Engineer: The target is a BolA family protein from Dictyostelia: MVITTQILESRLKETFKDEKDKITIEDLSGGCGAKFQIIIGSDQFTGLGLLERHRLVNNLISDFMNDIHAVQLKTWTLSQYDEKIKQL
The starting nanobody, numbered sequentially like the target, is: EVQLVESGGGLVQPGGSLRLSCAASGGTISNSLVGWFRQAPGKEREFVAAILTRYGAPAYADSVKGRFTISADNSKNTAYLQMNSLKPEDTAVYYCAKWRFGNSYDWGQGTLVTVSS

Backbone model:
């Protein structure tokens, strides 16, 4: 099965439903569905450490991971977006 | 891998304006984190602005807030930096960049902005 950005977004929106939430997914494998970069901005991450945030997201997409070679996650609160971008 | 080409740099007087363009090819930037950085002679490259192109959600360095506006036109696969109220300290080579896997960027070649009377 070829995993698309639309498939991943639909899954993530089941949890990140707030109109203020931001989900950015890029297929870095030229549309082959092998490598994705995911940025999620949500206040649902407030109070969670980095490992907890990544565990949450990884659990949501775990059933796709047999079809994906690599995923890079950025999991920010909405307020962290400005700070984290400056540190890239 | 995406190729980025900056344009729009030049010589401008203090208080003037310039609009920089970053045209992308070899891939789309419509679902990307795209940014502008600058490097003045003898200084380290510094962050200027970035945008999540899908949402039009910008972030700015404190030194440019209120003066610079980053935007993207996804139909043209191009990001822009509108620079107003330019100061001599804004003089630098401006680079467009797109965030890649592994916390690296695809970089453009740069466009020179000189602010001098």
């Amino acid at each position: 099965m070829v995993i698309t950005t639309q498939i991943l977004e639909s899954r993530l929106k089941e949890t990140f439903k707030d109109e203020k939430d931001k989900i950015t997914i890029e297929d870095l494998s030229g549309g082959c569905g092998a490598k994705f970069q995911i940025i999620i901005g949500s206040d649902q991450f407030t109070g969670l450490g980095l490992l907890e945030r990544h565990r949450l997201v990884n659990n949501l997409i775990s059933d796709f991971m047999n079809d994906i070679h690599a995923v890079q996650l950025k999991t920010w609160t909405l307020s962290q977006y400005d700070e984290k971008i400056k540190q890239l | 891998e995406v190729q980025l080409v900056e344009s729009g740099g030049g010589l401008v007087q203090p208080g003037g304006s310039l609009r920089l363009s970053c045209a992308a090819s070899g891939g789309t930037i419509s679902n990307s984190l795209v940014g502008w950085f600058r490097q003045a002679p003898g200084k380290e490259r510094e962050f200027v602005a970035a945008i999540l192109t899908r949402y039009g959600a910008p972030a700015y360095a404190d030194s440019v807030k209120g003066r610079f506006t980053i935007s993207a036109d996804n139909s043209k696969n191009t990001a822009y930096l509108q620079m107003n109220s330019l100061k001599p300290e804004d003089t630098a080579v401006y680079y467009c960049a797109k965030w890649r896997f592994g916390n690296s960027y695809d970089w453009g070649q740069g466009t020179l902005v000189t602010v001098s009377s």

Analyst: All structures and binding effects here are computed, not measured.

Engineer: Which direction does binding move with G35R, L52D and W99P in the binder?

Analyst: Sharply upward, in the prediction. In CDR1, G35 has no steady contact, whereas R35 hydrogen-bonds to the target backbone at K84, I85 and Q87, plausibly capping a helix end. In CDR2, D52 keeps leucine's packing against target Y81 and hydrogen-bonds to both Y81 and T24. In CDR3, P99 gives up tryptophan's packing against target Q37, I39, Q72 and K74. No single edit can take the credit, and all three carry forward.

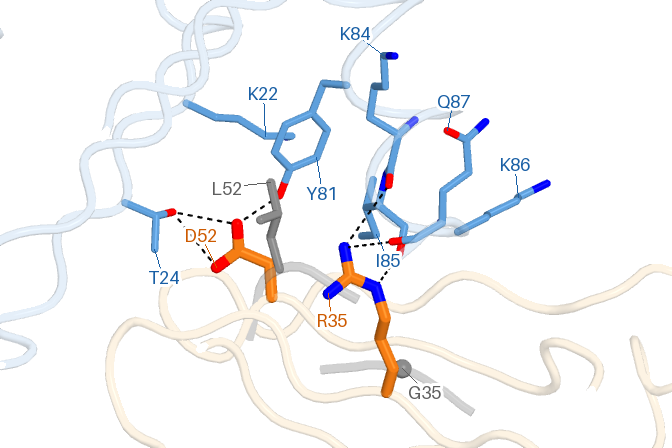
L52D and G35R near target T24, Y81 and K84 to Q87, with old side chains gray, new ones orange and target residues blue. Throughout, dashed lines are the polar contacts of just the one model drawn; the discussion ignores those that don't recur across predictions.

Engineer: What would you expect D52E, F101Y and G102L to do?

Analyst: Probably weaken binding greatly, with no reliable pose predicted. The edits lengthen the acid that bonds to target T24 and Y81, add a hydroxyl to a well-packed CDR3 ring, and enlarge a glycine whose backbone bonds to target Q72. Any of them could spoil the fit.

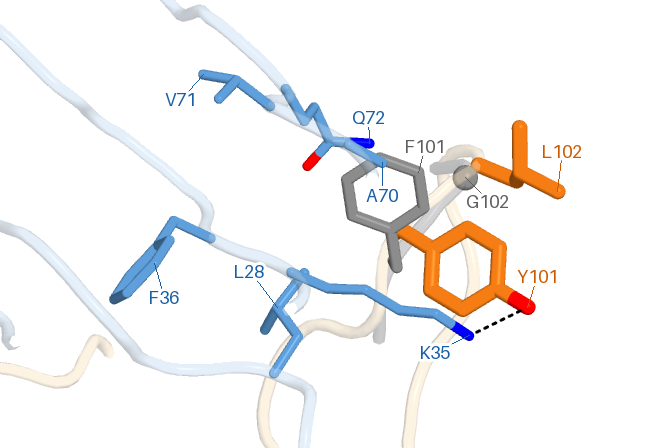
F101Y and G102L beside target L28, K35, V71 and Q72.

Engineer: Would the nanobody bind better or worse after S30P?

Analyst: Much worse, the prediction says. Neither residue steadily touches the target, yet binder L33 loses target I39, and R35 loses its bonds to K84 and Q87. Proline restricts the backbone and may reshape CDR1.

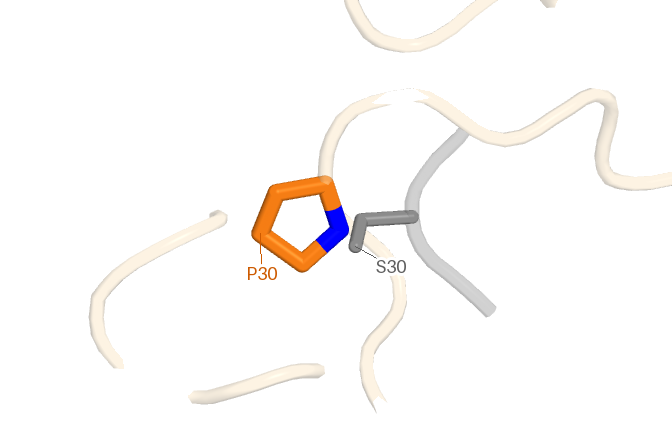
S30P, with no target residue close enough to draw.

Engineer: Which way does binding go with Y55G?

Analyst: Steeply downward in the model, which finds no convincing pose. This CDR2 tyrosine lies against target K22 and I23 and hydrogen-bonds to the I23 backbone. Glycine removes the side chain and loosens the loop, which likely costs an anchor.

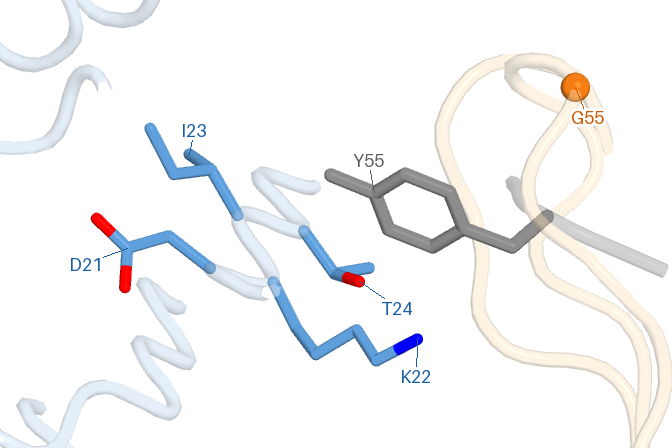
Y55G beside target K22, I23 and T24.

Engineer: What should R54K do, if anything?

Analyst: Probably strengthen binding, by the prediction. Lysine keeps this CDR2 position's salt bridge to target E9 and its packing on T24. It adds a bond to the I23 backbone and no longer sits close to the positive K13, which may outweigh binder D52 losing its packing on Y81. K54 joins the best design so far.

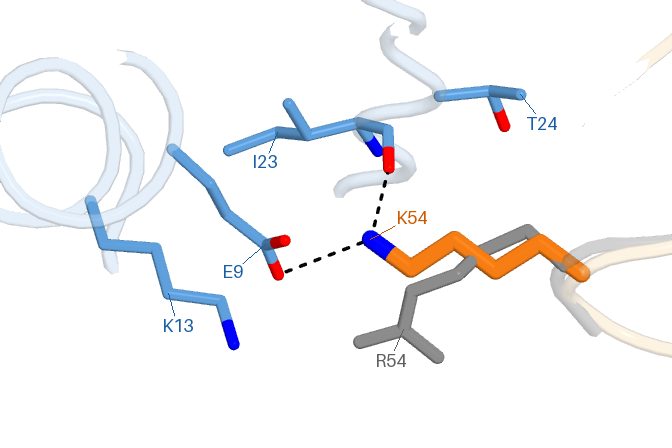
R54K among target E9, K13, I23 and T24.

Engineer: Is binding better or worse after D52T, Y55F and R100D?

Analyst: Far worse, as predicted, and no pose is trustworthy. T52 lacks the carboxylate suited to target T24 and Y81, F55 lacks a hydroxyl to offer the I23 backbone, and D100 reverses a CDR3 charge that only grazes the target. Lost hydrogen bonds are a plausible cause, but the effects cannot be separated.

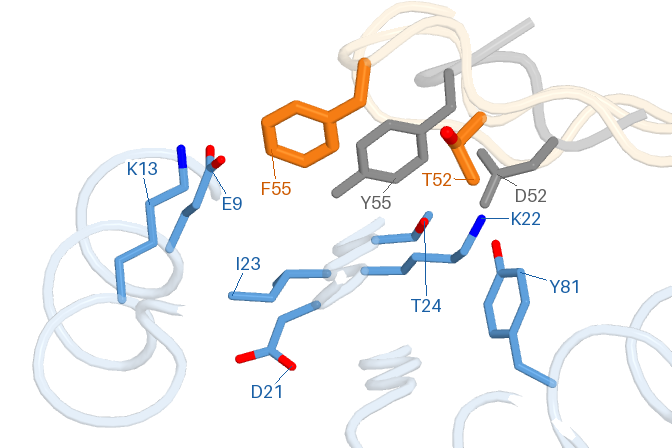
Y55F and D52T near target K22, I23, T24 and Y81.

Engineer: Where does F101S move binding?

Analyst: Downward, in the model. The ring rests against target L28, K35, A70, V71 and Q72, while serine reaches only K35. Binder G102 and N103 also lose their bonds to Q72 and K74, so the ring may hold CDR3 in place.

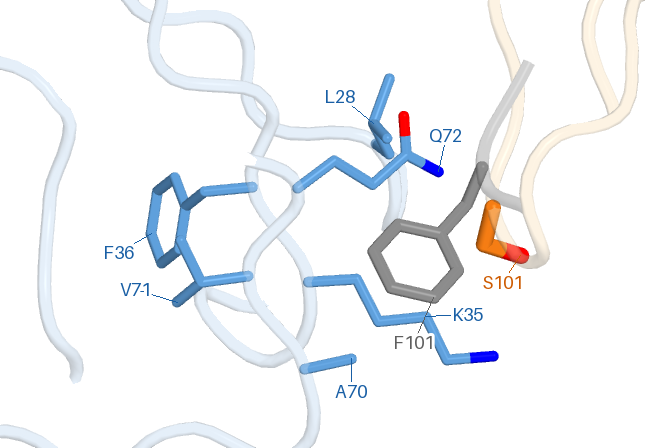
F101S beside target L28, K35, A70, V71 and Q72.

Engineer: What do you expect from K54F, K98N and Y105N?

Analyst: Much weaker predicted binding, without a dependable pose. The edits remove the charges pairing K54 with target E9 and CDR3's K98 with target E26, along with the ring that meets L88. The salt bridges may matter most, though neither is tested alone.

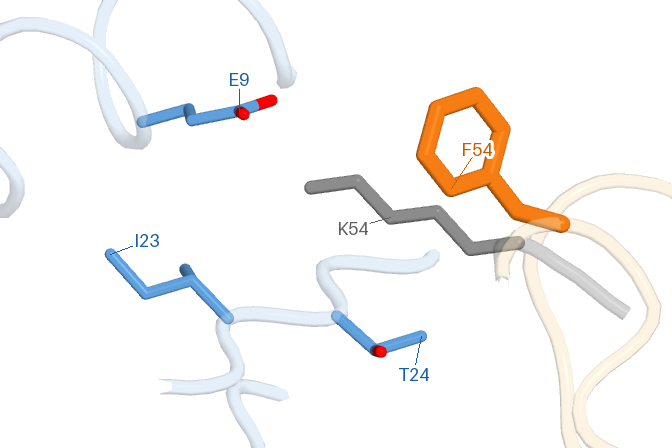
K54F near target E9, I23 and T24, with the variant laid onto the earlier design's pose.

Engineer: Better or worse after S32T?

Analyst: Better, the prediction says. Threonine keeps serine's hydrogen bond to target E26, and binder D52 regains its packing on Y81. The extra methyl may steady CDR1, though the contacts say little about why. T32 is carried forward.

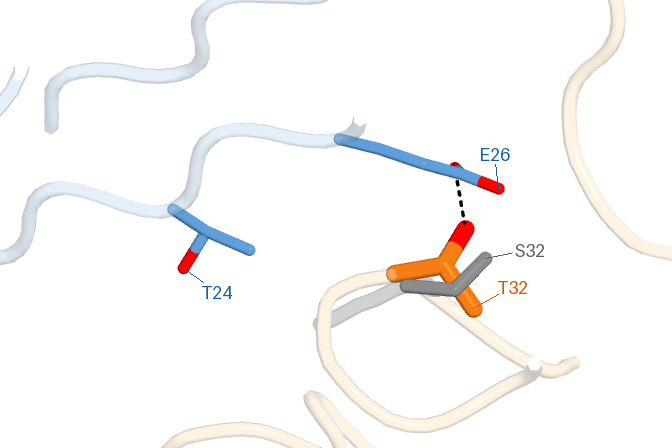
S32T beside target T24 and E26.

Engineer: Which direction does F101L take binding?

Analyst: Downward, as modelled. Leucine still meets target L28, K35 and Q72 but misses A70 and V71. It is hydrophobic too, but seems to cover this patch less well than a flat ring.

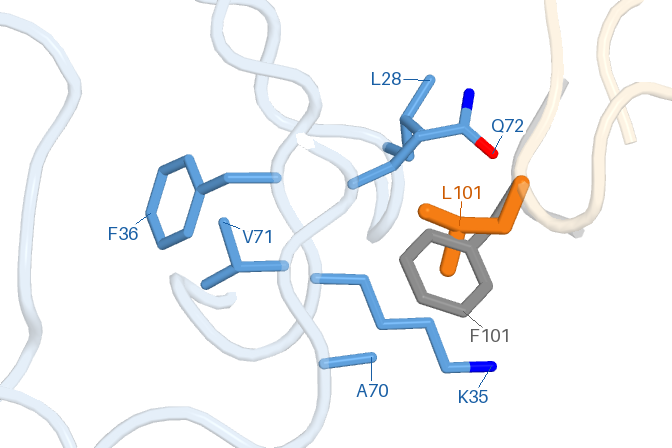
F101L beside target L28, K35, A70, V71 and Q72.

Engineer: What would R100T do to the strength of binding?

Analyst: Probably nothing, by the prediction. Arginine only brushes target L28 and Q72. T100 makes a backbone bond to Q72, while binder F101 loses contact with V71 and Q72, perhaps an even trade. R100 stays.

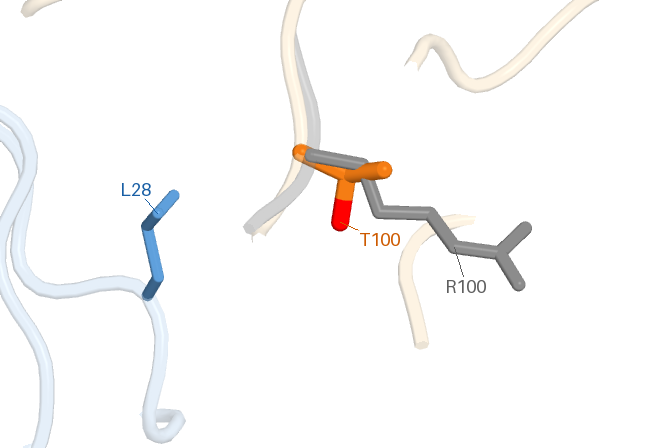
R100T near target L28.

Engineer: Would it bind better or worse after S104R?

Analyst: Neither; the prediction is similar. Neither side chain at this CDR3 position holds a contact with the target, so the new charge apparently finds no partner. S104 stays.

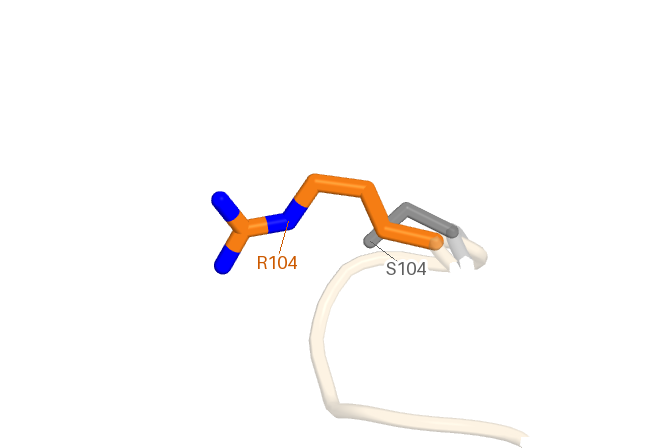
S104R, with no target residue within drawing range.

Engineer: Which way does binding move with R35W?

Analyst: Downward, in the prediction. Tryptophan still lies against target Q87 and L88 and bonds to the I85 backbone, but loses the bonds to K84 and Q87 and the packing on I85. Its lone ring NH probably cannot replace arginine's spread of hydrogen-bond donors.

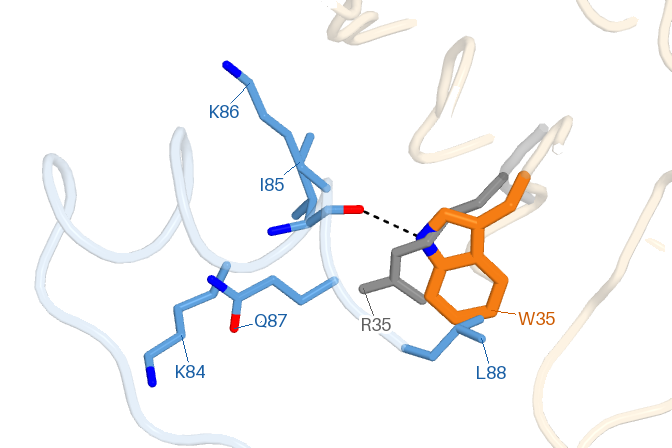
R35W beside target K84, I85, Q87 and L88.

Engineer: What would you expect from R100T, F101L and S104R together?

Analyst: Probably no change in predicted binding. T100 bonds to target Q72 through its backbone, L101 packs only on L28 and K35, and R104 makes no lasting contact. F101L alone is unfavorable, and the contacts do not explain why the combination escapes that cost. None is kept.

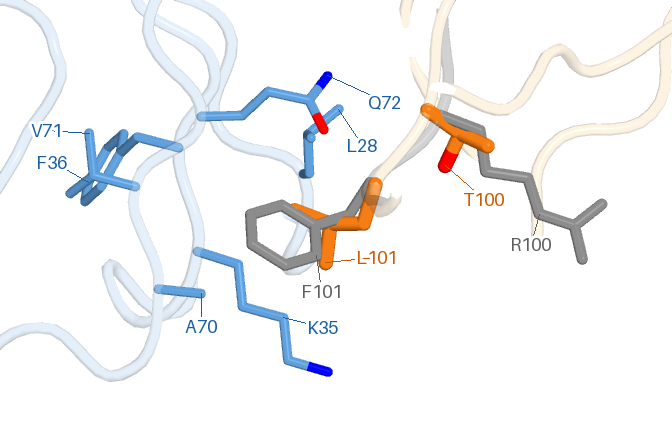
F101L and R100T near target L28, K35 and Q72.

Engineer: Is it better or worse after Y105T?

Analyst: Neither; the model puts it about level. The CDR3 tyrosine packs against target L88, which threonine hardly reaches. That contact looks dispensable, perhaps because binder R35 and F37 also meet L88. Y105 stays.

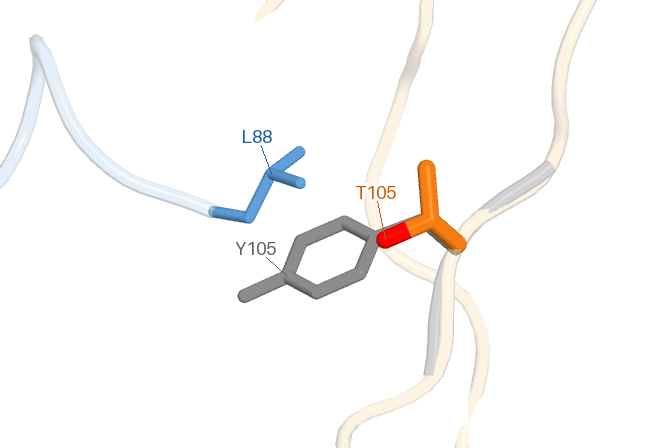
Y105T beside target L88.

Engineer: Which direction does binding move with L33Y?

Analyst: Sharply downward, as predicted. Like the CDR1 leucine, tyrosine packs against target I39 and I85. However, binder R35, D52 and K54 lose packing on Q87, Y81 and T24 respectively, suggesting that the larger ring pushes the surfaces apart.

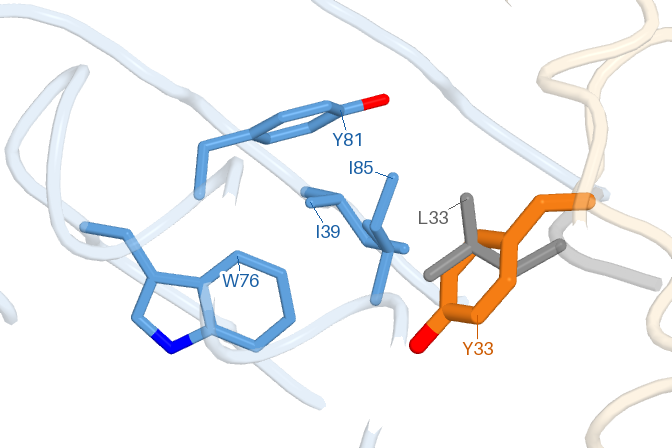
L33Y among target I39, W76, Y81 and I85.

Engineer: What do you expect L33R to do?

Analyst: Probably weaken binding greatly, as no credible pose is predicted. Arginine would put a long, charged side chain where leucine meets the hydrophobic target I39 and I85. Together with L33Y, this suggests the site needs something compact and nonpolar.

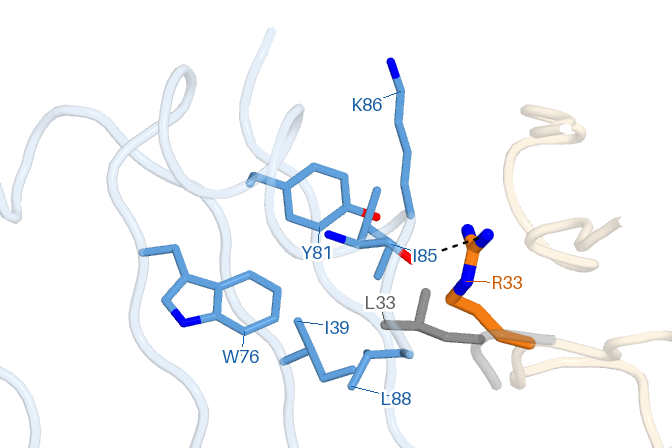
L33R among target I39, W76, Y81 and I85.

Engineer: Which design comes out best overall?

Analyst: The one carrying S32T, G35R, L52D, R54K and W99P. It has a confidently modelled interface and is predicted to bind far better than the start. Its sequence is: EVQLVESGGGLVQPGGSLRLSCAASGGTISNTLVRWFRQAPGKEREFVAAIDTKYGAPAYADSVKGRFTISADNSKNTAYLQMNSLKPEDTAVYYCAKPRFGNSYDWGQGTLVTVSS

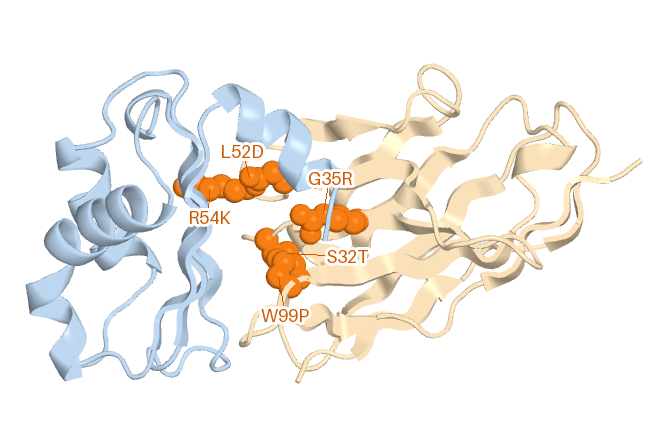
The final complex, with the target pale blue, the binder pale orange and side chains that differ from the start as orange spheres.

Engineer: What does this target want from a binder?

Analyst: The predictions favor a compact leucine at binder position 33 against target I39 and I85, and phenylalanine at 101 across L28, K35 and A70 to Q72. They favor arginine at 35 for the backbone around target K84 to Q87, tyrosine at 55 against K22 and I23, lysine at 54 for E9, and threonine at 32 for E26. D52, bonding to target T24 and Y81, and K98, pairing with E26, also look worth keeping, though neither is edited alone.

Binder positions 100, 104 and 105 tolerate the single edits tried. The predictions argue against proline at 30, bulk or charge at 33, tryptophan at 35, glycine at 55, and shrinking 101 on its own.